The starting design is a 65-residue, three-helix minibinder against a YkgJ family cysteine cluster protein from Desulfobulbales.

Target: MFSKLLHLYSVIDQAVARIGSQFADELRCGPGCADCCHAMFDISAVEAAYLASLLSPVMLEELREPAQQAKRQFQEIVAAQGDPALARIRCPLLGSDDTCRCYQGRPMNCRTYGTPTVIQGRAHVCGLSGFDKGRSYPTINLEPLQQSLYHYSLELCGPELGNRRFAMAQVILTPKKFLLRGGKDPLPARP

Starting design: MLTEKEIYDEGVNGNHAPVSNDPEAYRASQILADLVVMKKNGVDDEEAPFSLKIFDKIAEFLKKV

Predicted complex (target, then binder):
Amino acid sequence: MFSKLLHLYSVIDQAVARIGSQFADELRCGPGCADCCHAMFDISAVEAAYLASLLSPVMLEELREPAQQAKRQFQEIVAAQGDPALARIRCPLLGSDDTCRCYQGRPMNCRTYGTPTVIQGRAHVCGLSGFDKGRSYPTINLEPLQQSLYHYSLELCGPELGNRRFAMAQVILTPKKFLLRGGKDPLPARP
Amino acid sequence: MLTEKEIYDEGVNGNHAPVSNDPEAYRASQILADLVVMKKNGVDDEEAPFSLKIFDKIAEFLKKV
Repeated sequence: MFSKLLHLYSVIDQAVARIGSQFADELRCGPGCADCCHAMFDISAVEAAYLASLLSPVMLEELREPAQQAKRQFQEIVAAQGDPALARIRCPLLGSDDTCRCYQGRPMNCRTYGTPTVIQGRAHVCGLSGFDKGRSYPTINLEPLQQSLYHYSLELCGPELGNRRFAMAQVILTPKKFLLRGGKDPLPARP
Repeated sequence: MLTEKEIYDEGVNGNHAPVSNDPEAYRASQILADLVVMKKNGVDDEEAPFSLKIFDKIAEFLKKV
């Protein structure tokens, strides 16, 4: 069911590993570094569905309060007319030991975090990295990869769910929305 | 239409560019990449955490970095 997504994840992970071996001193992501886990972003429907497939009922219950807290923090920033794109909100999956509780299900933006990325001809690096401003590095081009995620989301989840993006907290709080049955008939749309 | 291999190669191979290290720009660039795809496909999910409402703001911010 998720074979195309997992192939894409494997391609991304291999590229990240190649950059990491080439630039080991500059790529400073590792266990205990959780900067990406406070960067609020959304995920595609196919990424959400894969993640939901990995979360057991026991994990969902343990993650419910962290997910509710993340949702409340996002709502509070919006209500105060703050910019949630600049906010730091702890990911519900980030355990108290600063490790991801569902590492296998990491969406694309978590997998690329810490590497040089490019969008619309401009490249960026994580501020905690050792990559030097203005110097050229191998970069991961996000646009064609996000286009693939969108295509896989439509294919697997259908046009209603597949055209949407979701917060990590939504996957935890409404997991039945993302449970799929063979790719054609997704569970009912979000409330 | 490009093959899957060609799309993946465009994403992960052959890209070299000078980098900005502004921490807010890194996150904004991830959001922009998502929004560029939605805009190209004519999709505006107003209920998403980051909708097309912020597209111009994010794009303008990244030009200044």

The binder's second helix runs through the middle of the interface, reaching target Tyr113, His124, Tyr150 and Arg165. Its first helix lies against target Val11 and Pro144, and the loop between these helices hydrogen-bonds to the target's backbone. A later loop sets binder Pro49 and Phe50 against target Phe74. Nothing was measured: all structures and effects on binding are model predictions.

Trial 1 is N15Q/S20V/K40M. Binder Asn15 and Ser20 make backbone hydrogen bonds, to target Thr139 and to Ala123 and Val125 respectively, while binder Lys40 pairs with target Glu143. The variant scores level with the incumbent, still the starting design, and is set aside. Val20 keeps its backbone bonds and adds contact with target His124, Gln15 still reaches Thr139, and the salt bridge disappears. Backbone pairing probably makes these loop positions tolerant.

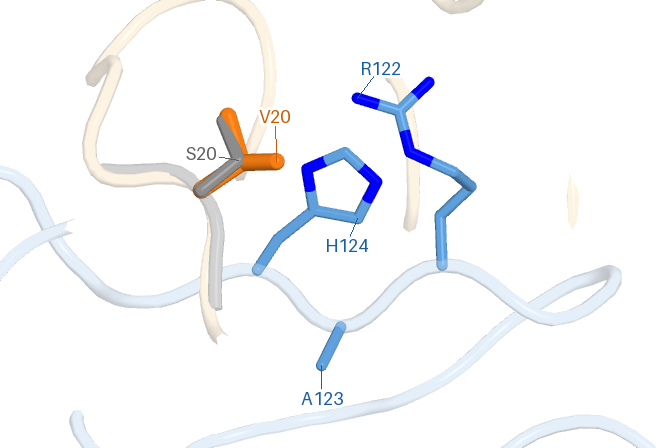
S20V beside target Arg122, Ala123 and His124, with the old side chain gray, the new one orange and the target blue. Throughout, dashed lines are the polar contacts of just the one model drawn; the text goes by what most predictions agree on, which may be fewer bonds.

Trial 2, Q30S, shortens a second-helix glutamine that hydrogen-bonds to the backbone of target Asn109 and lies against Tyr113. The calculation shows no real preference, so Gln30 stays. Serine trades those contacts for target Phe41, suggesting that the hydrogen bond contributes little on balance.

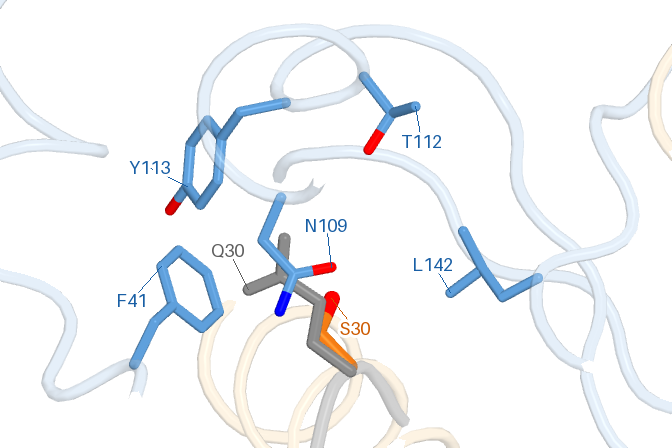
Q30S with target Phe41, Asn109 and Tyr113.

In trial 3, M38I replaces a methionine resting on target Tyr150 and Arg165 near the end of the same helix. It is predicted to destabilize the complex. Isoleucine retains only Arg165, and binder Tyr8 also loses contacts. A shorter, branched side chain apparently cannot span both target residues.

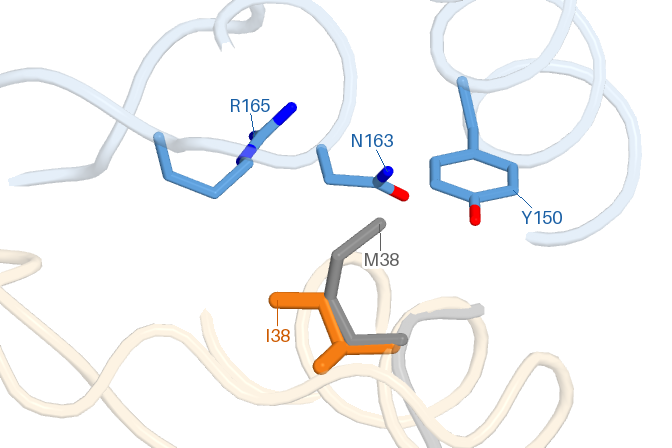
M38I with target Tyr150, Asn163 and Arg165.

Trial 4 combines V19D/A25Q/A48I. Binder Val19 nestles among target Ala123, Val125 and Tyr137, Ala25 grazes target His124, and Ala48 touches target Arg165. The result is a tie in silico, and the incumbent stands. Asp19 moves to target Arg122 and bonds to the Ala123 backbone, Gln25 remains peripheral, and Ile48 finds no lasting partner. The loop seems able to exchange one set of contacts for another.

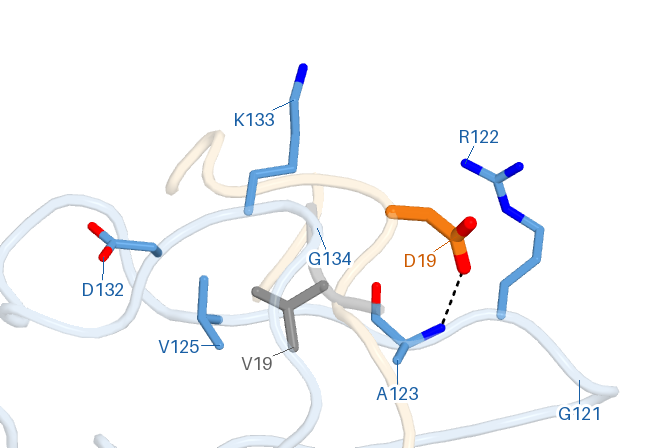
V19D with target Arg122, Ala123 and Val125.

Trial 5 is S20K/D45K/E47R. Binder Ser20 pairs with the target's backbone, and Asp45 and Glu47, in the later loop, both form salt bridges with target Arg164. The calculation disfavors the set. The binder shifts, Lys20 reaches the backbone of target Ser129 and Phe131, Lys45 loses contact, and Arg47 lies on target Asn163. Reversing charges beside target Arg164 and Arg165 is a plausible cause, though it is not tested alone.

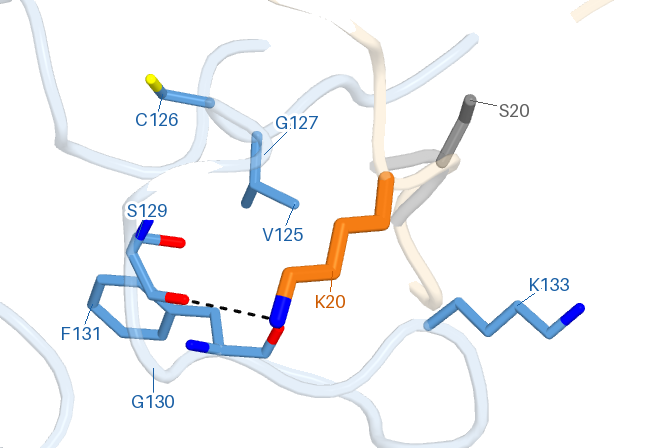
S20K with target Val125, Ser129 and Phe131.

Trial 6, P18N, changes a loop proline touching target Gly134. Predicted binding is essentially unchanged, and proline is retained. Asparagine touches both Gly134 and Arg135, so the rigid ring appears dispensable.

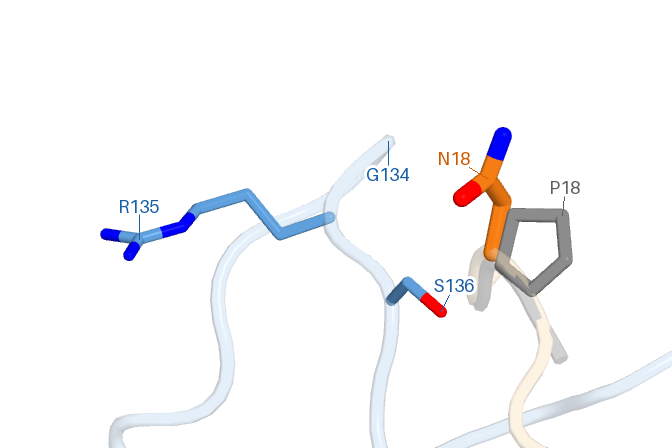
P18N with target Gly134, Arg135 and Ser136.

Trial 7 makes R27K/K40R/E47K. Binder Arg27 hydrogen-bonds to the backbone of target Met40, Ala85 and Ala87, while Lys40 and Glu47 pair with target Glu143 and Arg164. This variant underperforms in silico. Arg40 keeps its salt bridge and adds a bond to target Gln147, but Lys47 loses its bridge, and Lys27 gives up the backbone bonds and sits near the positive target Arg88. Either loss could be responsible.

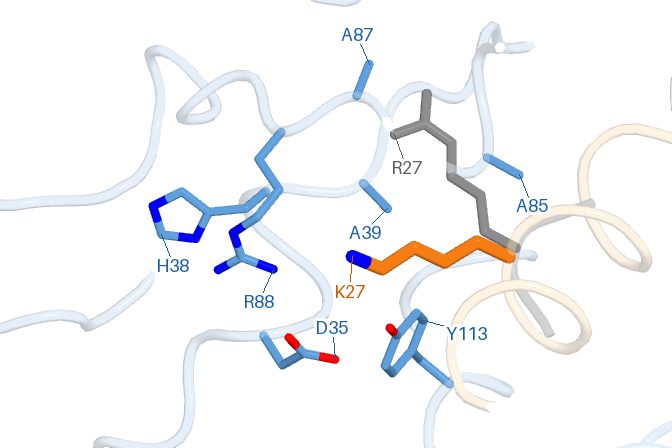
R27K with target Ala39, Ala85, Ala87 and Arg88.

Trial 8, Q30P/L32F/D34P, alters the middle of the second helix. Binder Gln30 bonds to target Asn109, Leu32 rests on target Ile119, and Asp34 engages target Gln146 and Arg165 while lying close to Asp42. The variant scores far below the incumbent. The binder moves, Phe32 contacts target Ala85, and binder Tyr26 loses backbone partners. Both prolines still touch the target, but proline lacks the amide hydrogen a helix needs, so distortion is the likely problem.

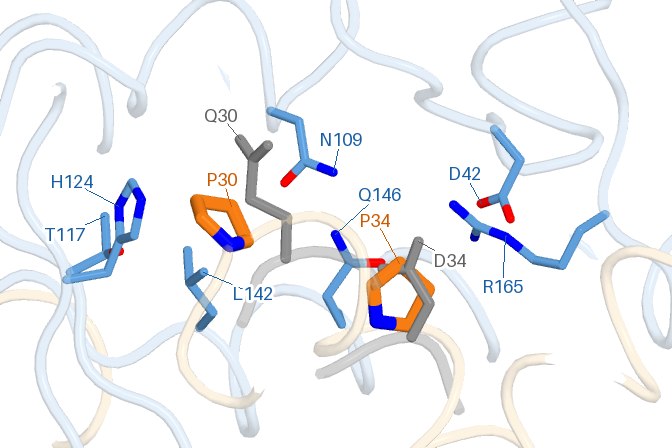
Q30P and D34P with target Asn109, His124, Gln146 and Arg165.

Trial 9 is A17H/V19T/Y26M. Binder Ala17 and Val19 lie along target Gly134 to Tyr137, and Tyr26 hydrogen-bonds to the backbone of target Thr112, Gly114 and Thr115 while packing among Tyr113, His124 and Val125. The calculation rates the variant about even with the incumbent, which remains. In a shifted pose, Met26 keeps that packing without the bonds, His17 touches target Gly134 and Arg135, and Thr19 bonds to target Ala123. Filling the pocket may matter more than the tyrosine hydroxyl.

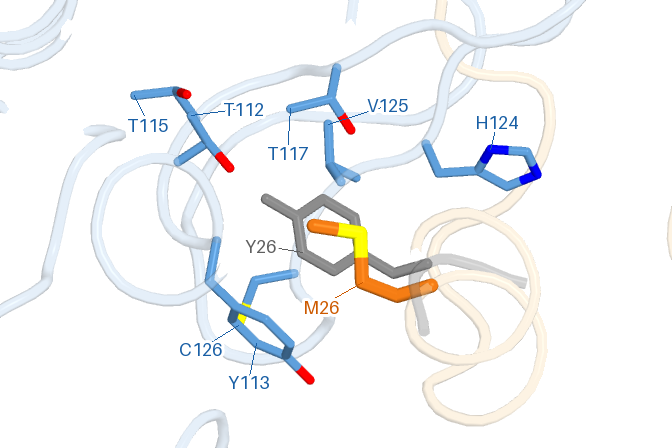
Y26M with target Thr112, Tyr113, His124 and Val125.

Trial 10 brings P23E/D34N/V43I. Binder Pro23, early in the second helix, skims target Gly127, Asp34 sits between target Arg165 and the like-charged Asp42, and Val43 touches target Tyr150 and Asn163. The set is predicted to improve binding and becomes the incumbent. Glu23 forms a salt bridge with target Arg88, albeit near Asp35, and Ile43 keeps valine's partners. Asn34 hydrogen-bonds to Arg165 without repelling Asp42. The new bridge and the relieved repulsion may both help, but their shares are unknown.

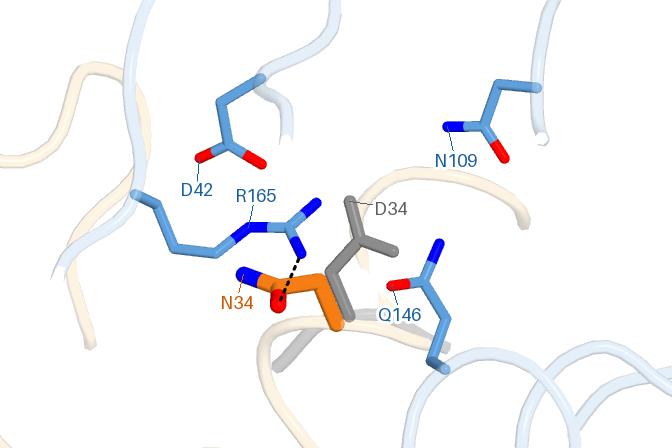
D34N with target Asp42, Gln146 and Arg165.

In trial 11, L62F changes a third-helix leucine whose backbone bonds to target Arg122. The calculation strongly disfavors it. Phenylalanine contacts target Ile119, Arg122 and His124, the backbone bond is lost, and the binder loop around His16 rearranges. The larger ring may crowd this edge of the interface.

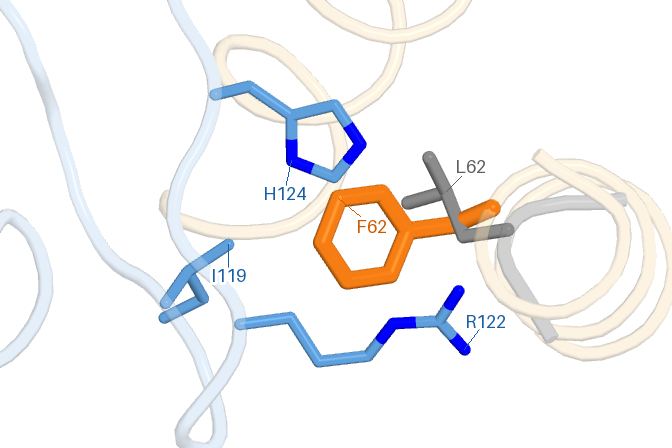
L62F with target Ile119, Arg122 and His124.

Trial 12, K57N, replaces a third-helix lysine that now only brushes target Asp83. It is predicted to impair binding severely. Asn57 has no stable target partner, and the binder's first loop rearranges. Local contacts do not explain so large an effect, although weaker long-range attraction or asparagine's poor helix propensity could contribute.

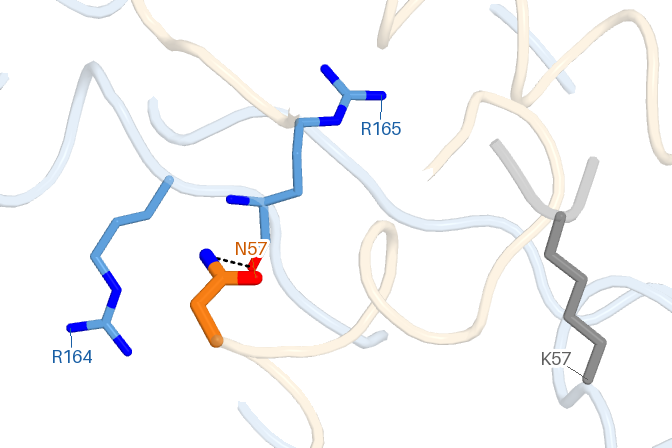
K57N, with the old binder laid onto the new pose and target Arg164 and Arg165 drawn.

Trial 13, N34A, removes the amide through which binder Asn34 hydrogen-bonds to target Arg165. It outperforms the incumbent in silico and takes its place. Alanine still touches Arg165, and binder Met38 gains contact with that arginine. A small, helix-friendly residue probably suits this spot because it leaves room and puts no charge beside target Asp42.

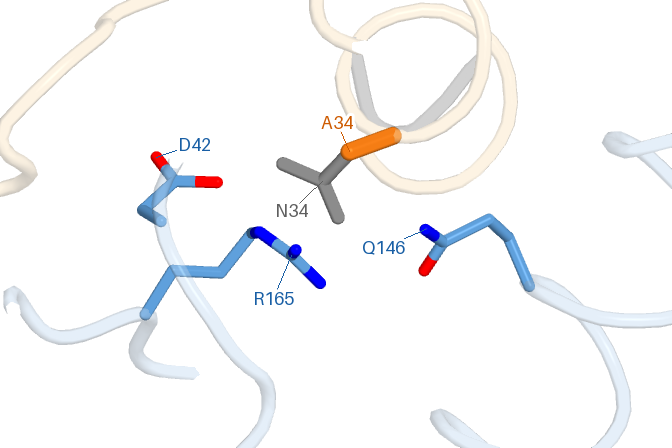
N34A with target Asp42, Gln146 and Arg165.

Trial 14, N21M, changes a loop asparagine lying against target Lys133. It scores below the incumbent. Methionine adds contacts with target Val125, Gly127 and Phe131, but binder Gly14 loses its bonds to target Thr139 as Asn15 takes over that partner. The extra packing may come at the expense of the loop's fit.

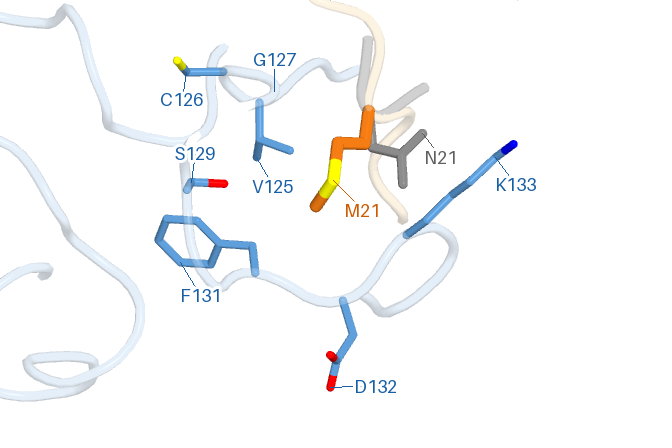
N21M with target Val125, Gly127, Phe131 and Lys133.

Trial 15 is N21E/E23Q/E24V. Binder Asn21 touches target Lys133, Glu23 now hydrogen-bonds to target Tyr113 near Asp35, and Glu24 rests on target Leu86. The set is predicted to destabilize the complex greatly. Gln23 gains bonds to target Asp35 and Gly127, and Val24 adds target Ala85, but Glu21 approaches the negative target Asp132 and the binder's first helix loses contacts. Repulsion and displacement may outweigh the gains, though no substitution can be singled out.

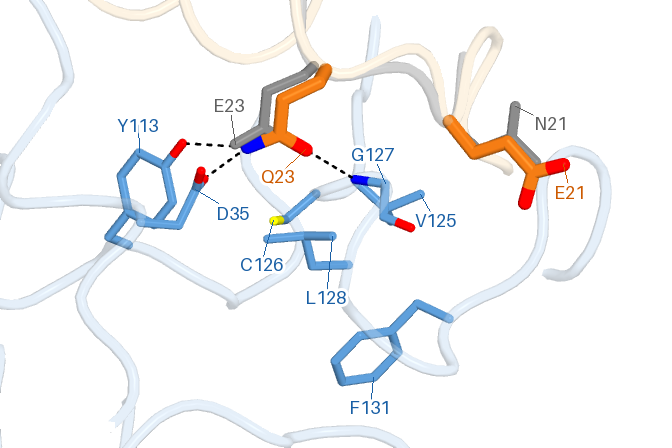
E23Q and N21E with target Asp35, Tyr113 and Gly127.

Trial 16 combines S20Y/N21K/I43F. Binder Ser20 bonds to target His124 and Val125, Asn21 touches target Lys133, and Ile43 meets target Asn163. The variant badly underperforms in silico. Tyr20 lies on target Arg122 and His124, Lys21 reaches the backbone of target Ser129 and Phe131, and Phe43 adds target Arg164. Meanwhile binder His16 loses target Thr139, again suggesting that added bulk displaces the loop.

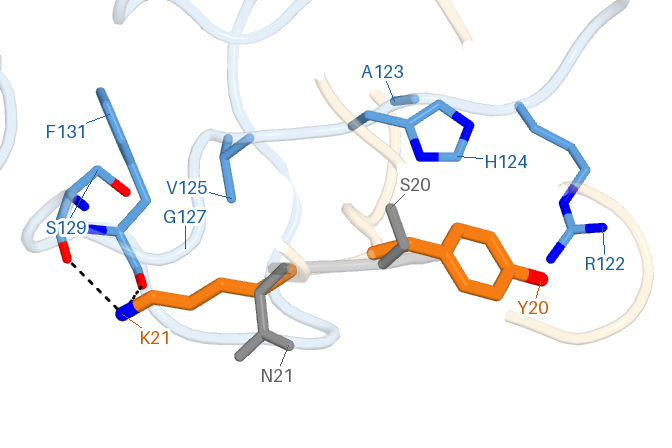
N21K and S20Y with target Arg122, His124, Ser129 and Phe131.

The best design is the one from trial 13, carrying P23E/D34A/V43I relative to the start. It scores far above the starting design, and its interface is predicted with confidence.

Final design: MLTEKEIYDEGVNGNHAPVSNDEEAYRASQILAALVVMKKNGIDDEEAPFSLKIFDKIAEFLKKV

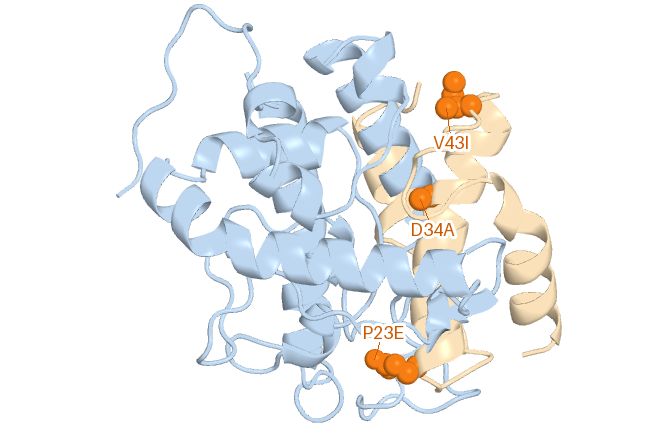
The final complex, with the target pale blue, the binder pale orange and the side chains that differ from the start as orange spheres.

Against this target, the predictions favor an unbroken central helix with a small, neutral residue at binder position 34, beside target Asp42 and Arg165, and a long, flexible Met38 reaching target Tyr150. Binder position 26 carries a large side chain against target Tyr113 and His124, with methionine tolerated in one combination. Binder Pro49 and Phe50 cover target Phe74 throughout the changes kept, but are never varied. Evidence from combined substitutions also supports Arg27, Glu23, an aliphatic residue at 43 and acidic residues facing target Arg164.

The binder's first loop binds largely through its backbone in these models and accepts several changes, although every longer replacement for Asn21 appears in a disfavored variant. Binder Lys57 and Leu62 are best kept despite their sparse contacts. The calculations argue against prolines in mid-helix, positive charge at binder positions 45 and 47, and bulk that gains local contacts while displacing the loop.